Interviewer: The starting design is a nanobody against a cupin from Mycoplasmatota, with residues numbered sequentially along each chain.

Target: MKFYEIYDYQGIGYQKLFHHQNWRVAILNYIDELDMDKLAYVEAHSLTDEVFVLLEGECHLFFVEVKDGIPGEVACLPMKKNVIYKIPMGIYHTHTLSKDAHLLIIEEENTSYENSPRVYMTEELRQKLIKSLEDSKQ

Starting nanobody: DVQLVESGGGLVQPGGSLRLSCAASESFFSRRVMAWYRQGPGEQRELVAVIDPVDITDYADSVKGRFTISRDNAKNMVYLLMSNLRPEDTAVYYCNRIGGSPWGQGTQVTVSS

Predicted starting complex, target first:
């Protein structure tokens, strides 16, 4: 008889821990692919909202308006620790992390690359993200 | 020190095929989103094909169904198999990680009858 299950993840990057029916729980830790100068794309999820909770460290969320595959306005949101952030379905986003970042993520179990369209980074988009990050610190 | 060496270009007739190769010296190559770009005469460099660390691929609409990107992480190689080539595919082809710098010399592909 097993009364409970315990999950933790101290490795790099994203790791699904478990799912129940339609929802899954994952941890996202630092990975250098999410450094500002290495961001490769922004993505949206067609079938799920996403819940983010910053447990440790720092995380900046970036949101990008996309129309017909073309990025437009950009916003940056510095996360506060232990606050629940829900990113609605269809909203293109990415994030940058401090080395000690530790995030909880909840979303639909069926979330995959096939239902998560990507817009790939250009220097124009990256400069918009950098500016939005600088503006968020004022 | 990031070095990128593209090869495999050449002159082909419309409908022909070529396989481009890219040798990358980048640290952590296996964790990068790699891509092929091309630049035609008087044009800006455009993204053609993408492959991420878990082999998810994506393509520009103009080449979808005709081009196939692949990678060999053990050899730090990225490939672009081009089939059913058209005159508008004529360009210098470059590989890089998305957002990367500097660029290699590229490899010229010329499609002409």
């Amino acid at each position: 008889m097993k009364f409970y299950e315990i999950y933790d993840y101290q490795g790099i990057g994203y790791q699904k821990l478990f799912h129940h029916q339609n929802w899954r729980v994952a941890i996202l830790n630092y990975i250098d692919e999410l450094d500002m100068d290495k961001l490769a794309y922004v993505e949206a999820h067609s079938l799920t909202d996403e819940v983010f909770v910053l447990l440790e460290g720092e995380c900046h969320l970036f949101f990008v308006e996309v129309k017909d595959g073309i990025p437009g306005e950009v916003a940056c949101l510095p996360m506060k620790k232990n606050v629940i952030y829900k990113i609605p379905m269809g909203i293109y986003h990415t994030h940058t992390l401090s080395k000690d970042a530790h995030l909880l993520i909840i979303e639909e179990e069926n979330t995959s690359y096939e239902n998560s369209p990507r817009v790939y980074m250009t220097e124009e988009l990256r400069q918009k993200l950098i500016k939005s990050l600088e503006d968020s610190k004022q | 020190d990031v070095q990128l060496v593209e090869s495999g270009g050449g002159l082909v007739q419309p409908g022909g095929s070529l396989r481009l190769s890219c040798a990358a010296s980048e640290s952590f190559f296996s964790r990068r989103v790699m891509a092929w770009y091309r630049q035609g005469p008087g044009e800006q460099r455009e993204l053609v094909a993408v492959i991420d660390p878990v082999d998810i691929t994506d393509y520009a609409d103009s080449v979808k169904g005709r081009f196939t990107i692949s990678r060999d992480n053990a050899k730090n190689m990225v490939y672009l198999l081009m089939s059913n080539l058209r005159p508008e595919d004529t360009a210098v082809y470059y590989c890089n990680r998305i957002g990367g710098s500097p660029w290699g010399q590229g490899t010229q592909v010329t499609v002409s009858s």

How does it sit?

Designer: In CDR1, Arg31 and Arg32 form salt bridges with the target's Asp32, and Val33 rests on its Ala40. From CDR2, Val50 and Asp58 meet the target's Tyr120, Asp52 pairs with Arg118, and Ile56 lies against Tyr113. In CDR3, Arg97 hydrogen-bonds to the backbone of the target's Asp37, while Ile98 covers Ala40 and Met121. These structures and all the binding changes are computed, not measured, with each variant judged by how a prediction model rates its interface.

Interviewer: The first candidate has glycine in place of the binder's Arg31, which pairs with the target's Asp32. What happens?

Designer: Predicted affinity decreases sharply, and the model cannot place the nanobody reliably. Glycine has no side chain to reach the aspartate, so the lost charge pairing is a likely cause.

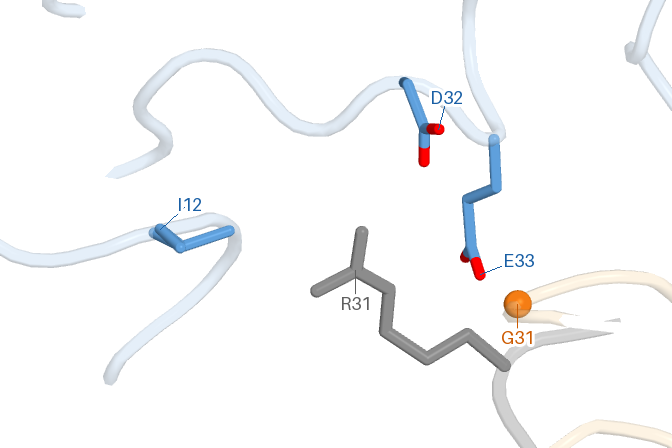
Glycine in place of Arg31 near the target's Ile12, Asp32 and Glu33, with the old side chain gray, the new residue orange and the target's residues blue. Throughout, dashed lines are the polar contacts of just the one model drawn; some don't hold up in repeat predictions, and the text doesn't count them.

Interviewer: What about glycine in place of Ile98, the CDR3 residue lying on the target's Ala40 and Met121?

Designer: That is far inferior to the starting design by the score, with no dependable pose. Removing the side chain probably leaves a nonpolar patch uncovered, and glycine may also loosen the loop.

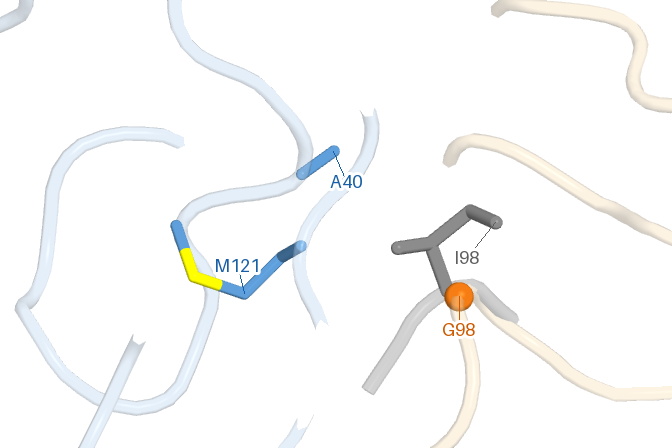
Glycine in place of Ile98, laid onto the earlier pose, with the target's Ala40 and Met121.

Interviewer: The binder's Val50 sits against the target's Tyr120. How does leucine do there?

Designer: It brings a large predicted loss, and the binding position becomes uncertain. Leucine is nonpolar too, but it is longer and branches farther from the backbone, so I suspect it fits poorly beside the ring.

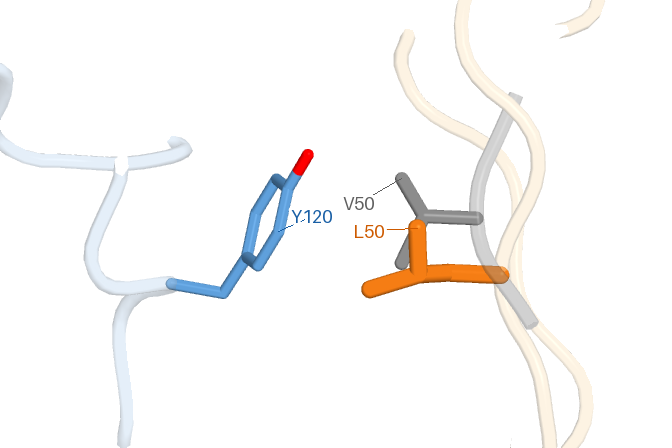
Leucine in place of Val50, with the target's Tyr120.

Interviewer: And phenylalanine in place of Ile56, which touches the target's Tyr113?

Designer: Predicted affinity is essentially unchanged, so the starting design remains the current lead. The ring reaches both Tyr113 and Arg118 on the target, and the binder's Val33 picks up Tyr41. There seems to be room for an aromatic group, but added contacts need not mean an advantage.

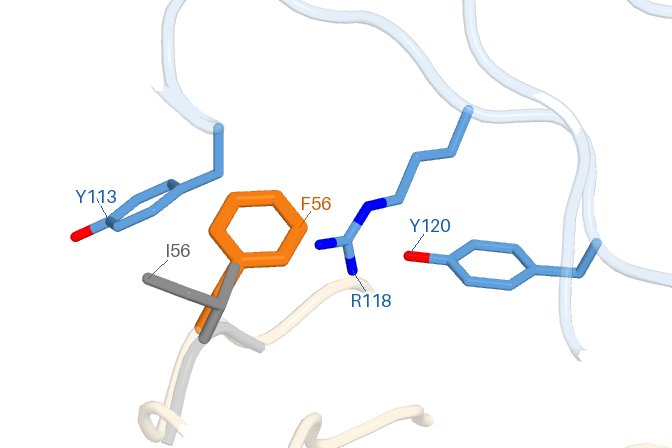
Phenylalanine in place of Ile56, with the target's Tyr113, Arg118 and Tyr120.

Interviewer: Now take two swaps together: glycine in place of that same Ile56, and alanine in place of Gly99, which only grazes the target's Glu123 and Arg126.

Designer: The modelled interaction gets weaker, and no trustworthy pose emerges. Losing the packing against Tyr113 could explain it, but this candidate cannot separate the two swaps.

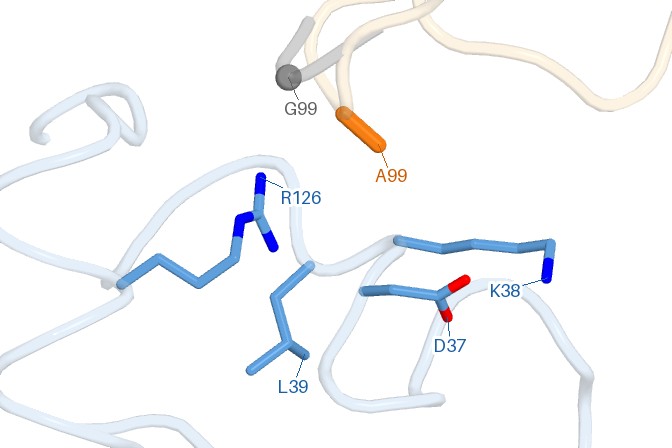
Alanine in place of Gly99, laid onto the earlier pose, with the target's Asp37, Lys38, Leu39 and Arg126.

Interviewer: Suppose valine goes in place of Ile98, over the target's Ala40 and Met121?

Designer: That is predicted to stabilize the complex, and it becomes the current lead. Valine keeps Ala40 and touches Tyr120 instead of Met121. The binder's Val33 gains the target's Tyr41, and its Arg97 settles against Lys38, though also near the like-charged Arg126. Given the glycine result, this spot appears to need a nonpolar side chain, with a compact one letting its neighbours sit better.

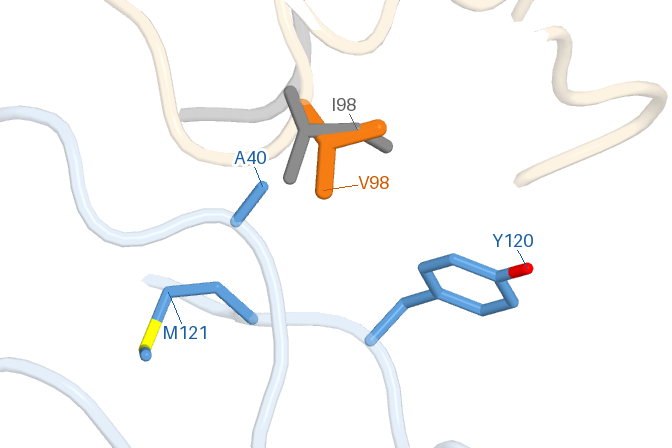
Valine in place of Ile98, with the target's Ala40, Tyr120 and Met121.

Interviewer: On that lead, Arg31 touches the target's Ile31 as well as Asp32, and Val50 still meets Tyr120. What comes of phenylalanine in place of Arg31 with aspartate in place of Val50?

Designer: The pair is far inferior by the score, and the model finds no convincing arrangement. One swap removes a salt bridge, and the other puts a charge where nonpolar packing was. Either could be responsible, as both positions have already proved sensitive.

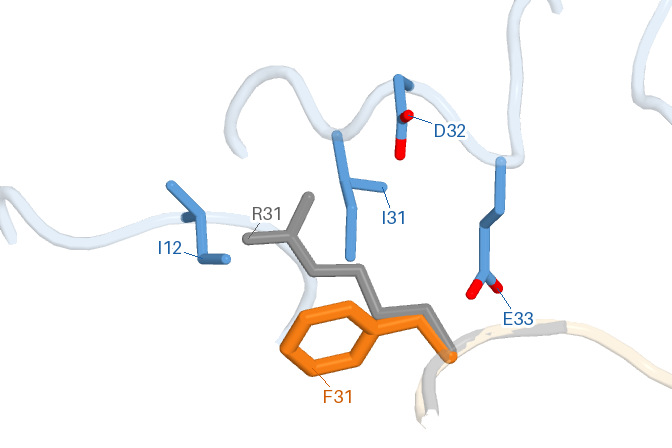
Phenylalanine in place of Arg31, laid onto the earlier pose, with the target's Ile12, Ile31, Asp32 and Glu33.

Interviewer: The binder's Arg32 pairs with the target's Asp32 and lies along Lys38, despite sharing its charge. What about tyrosine in place of Arg32, plus arginine in place of Ile56, beside the target's Tyr113?

Designer: Predicted affinity decreases steeply, leaving the pose unresolved. Tyrosine gives up the salt bridge, while the new arginine may bring positive charge too near the target's Arg118. I cannot divide the blame between them.

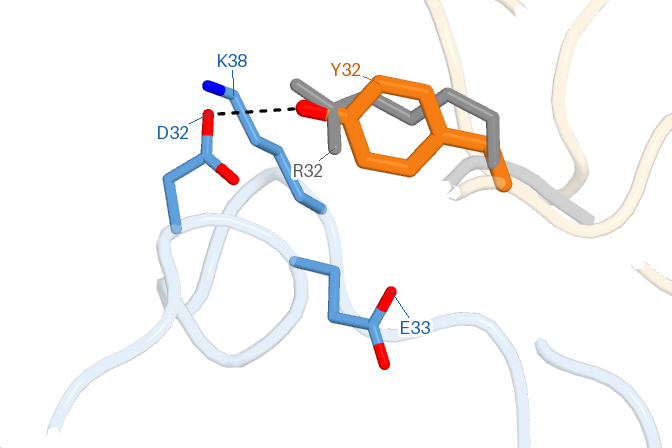
Tyrosine in place of Arg32, with the target's Asp32, Glu33 and Lys38.

Interviewer: Asp55, in CDR2, has no consistent contact with the target. What does glycine do in its place?

Designer: It gives a predicted gain, so the current lead now carries Gly55 alongside Val98. Glycine makes no lasting contact either, so the contacts don't explain this. It might let the loop turn more comfortably, but that is conjecture.

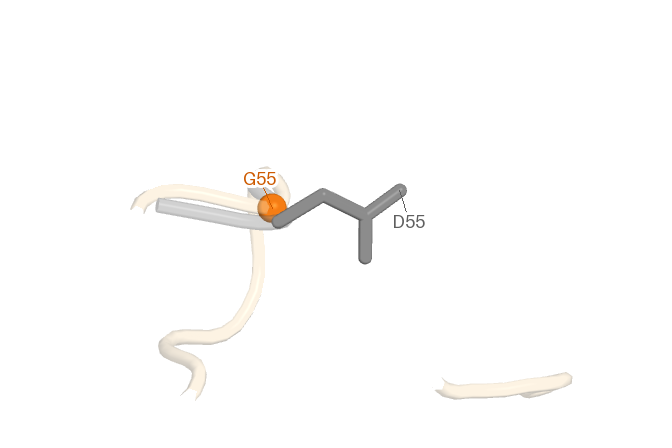
Glycine in place of Asp55, with no target residue close enough to be drawn.

Interviewer: How about alanine in place of the binder's Val33, which rests on the target's Ala40 and Tyr41?

Designer: That is predicted to destabilize the complex severely, and the nanobody has no well-defined placement. A lone methyl group is probably too short to fill the space against those residues.

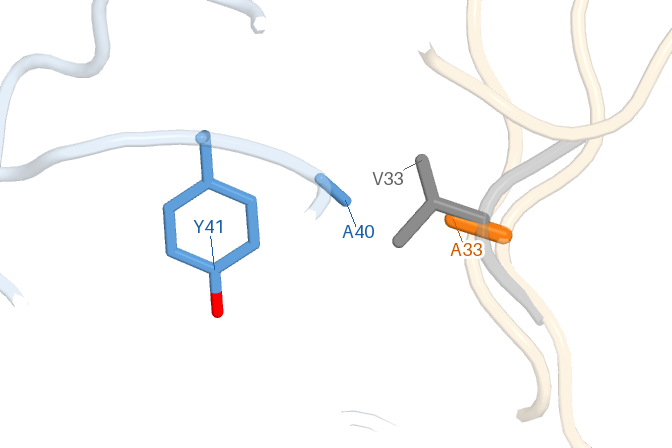
Alanine in place of Val33, with the target's Ala40 and Tyr41.

Interviewer: In the current lead, the backbone of Gly99 hydrogen-bonds to the target's Arg126. What if alanine goes in place of Gly99, this time alone?

Designer: The modelled interaction gets stronger, and Ala99 is carried forward. The hydrogen bond survives, and alanine adds packing against the target's Met121 and Thr122, plausibly filling a small gap. That points toward Gly56 as the trouble in the earlier pair, although the rest of the binder has changed since.

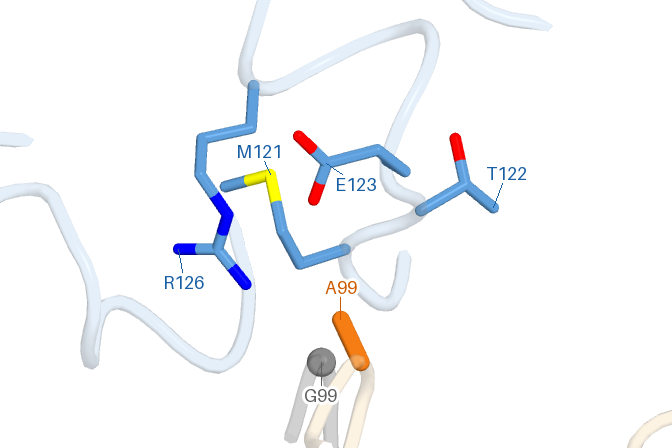
Alanine in place of Gly99, with the target's Met121, Thr122, Glu123 and Arg126.

Interviewer: Back at Val33, still on the target's Ala40 and Tyr41, how does isoleucine fare?

Designer: It is inferior to the current lead by the score. Isoleucine touches the same residues, but the binder's Asp58 loses its hydrogen bond to the target's Tyr120. The extra bulk may nudge the neighbouring contacts out of line. With alanine apparently too small, valine looks the closest fit.

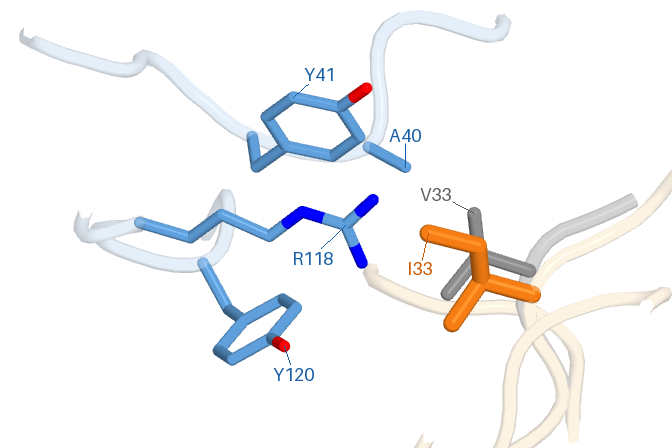
Isoleucine in place of Val33, with the target's Ala40, Tyr41, Arg118 and Tyr120.

Interviewer: Another candidate combines asparagine in place of Phe28, a CDR1 residue with no regular target contact, and phenylalanine in place of Ile56, next to the target's Tyr113. What is the result?

Designer: Predicted affinity increases, and both swaps enter the current lead. Asn28 hydrogen-bonds to the target's Asp32, while Phe56 lies against Tyr113 and Arg118. An amide suits that acidic partner, and Phe56 alone made little difference earlier, so Asn28 is a tempting explanation. But it is never tested alone, and the background differs, so the credit stays with the pair.

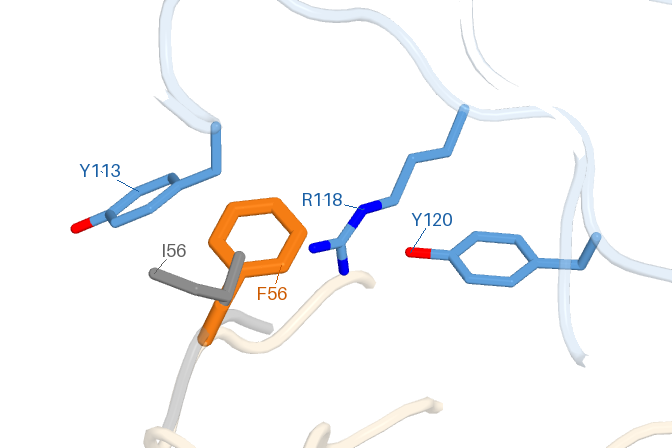
Phenylalanine in place of Ile56, with the target's Tyr113, Arg118 and Tyr120.

Interviewer: With Phe56 on the target's Tyr113 and Arg118, what does tyrosine do in its place?

Designer: The two are about level by the score, and phenylalanine stays. Tyrosine touches the same residues, which suggests that the ring does the packing and the hydroxyl adds little.

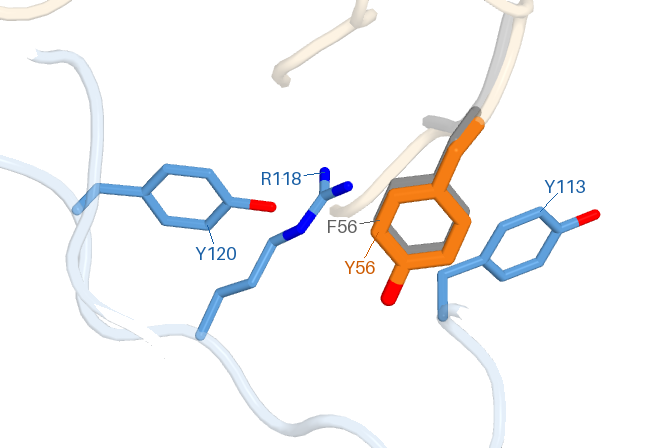
Tyrosine in place of Phe56, with the target's Tyr113, Arg118 and Tyr120.

Interviewer: Val98 now rests on the target's Ala40 and Met121. What happens with isoleucine back in its place?

Designer: There is a predicted loss, so valine is kept. Isoleucine touches Ala40, Met121 and also Tyr120, but the binder's Ala99 loses the target's Thr122. The longer side chain may shift the loop, consistent with valine's advantage even before Ala99 arrived.

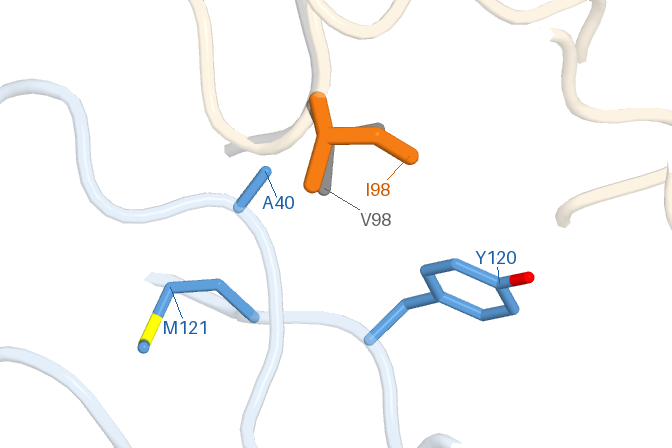
Isoleucine in place of Val98, with the target's Ala40, Tyr120 and Met121.

Interviewer: Which design comes out best overall?

Designer: The one carrying Asn28, Gly55, Phe56, Val98 and Ala99. It is far superior to the start by the score, and its interface is predicted with confidence.

Final nanobody: DVQLVESGGGLVQPGGSLRLSCAASESNFSRRVMAWYRQGPGEQRELVAVIDPVGFTDYADSVKGRFTISRDNAKNMVYLLMSNLRPEDTAVYYCNRVAGSPWGQGTQVTVSS

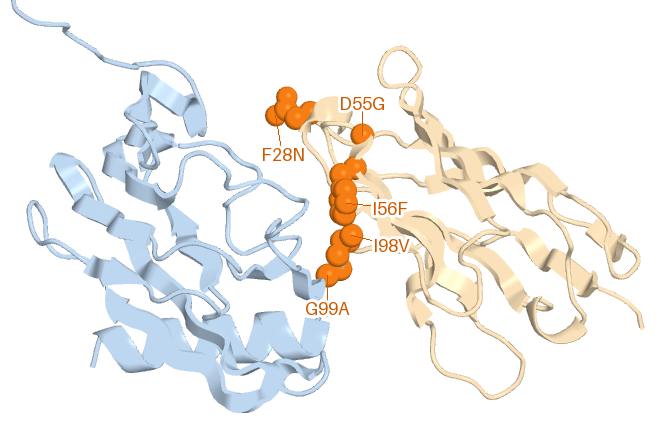
The whole final complex, with the target pale blue, the binder pale orange and the side chains that differ from the start as orange spheres.

Interviewer: So what does this target want from a binder?

Designer: The predictions favor polar and positive partners around the target's Asp32, supplied by Arg31, Arg32 and Asn28, with the clearest evidence for Arg31. Across the target's Ala40, Tyr120 and Met121, they favor compact nonpolar side chains: valine at binder positions 33, 50 and 98, and alanine at 99, reaching Thr122. Position 56 accepts isoleucine or an aromatic ring against the target's Tyr113, and glycine is preferred to aspartate at 55. The binder's Asp52, Asp58 and Arg97 make polar links to the target's Arg118, Tyr120 and Asp37 backbone, though no swap tests them.

The predictions argue against removing the CDR1 arginines, shrinking the valines at 33 or 98, or enlarging any of those three valines. Aspartate at 50 and glycine or arginine at 56 are suspect too, though seen only in pairs. In the nonpolar centre, a close fit appears to matter more than extra contact.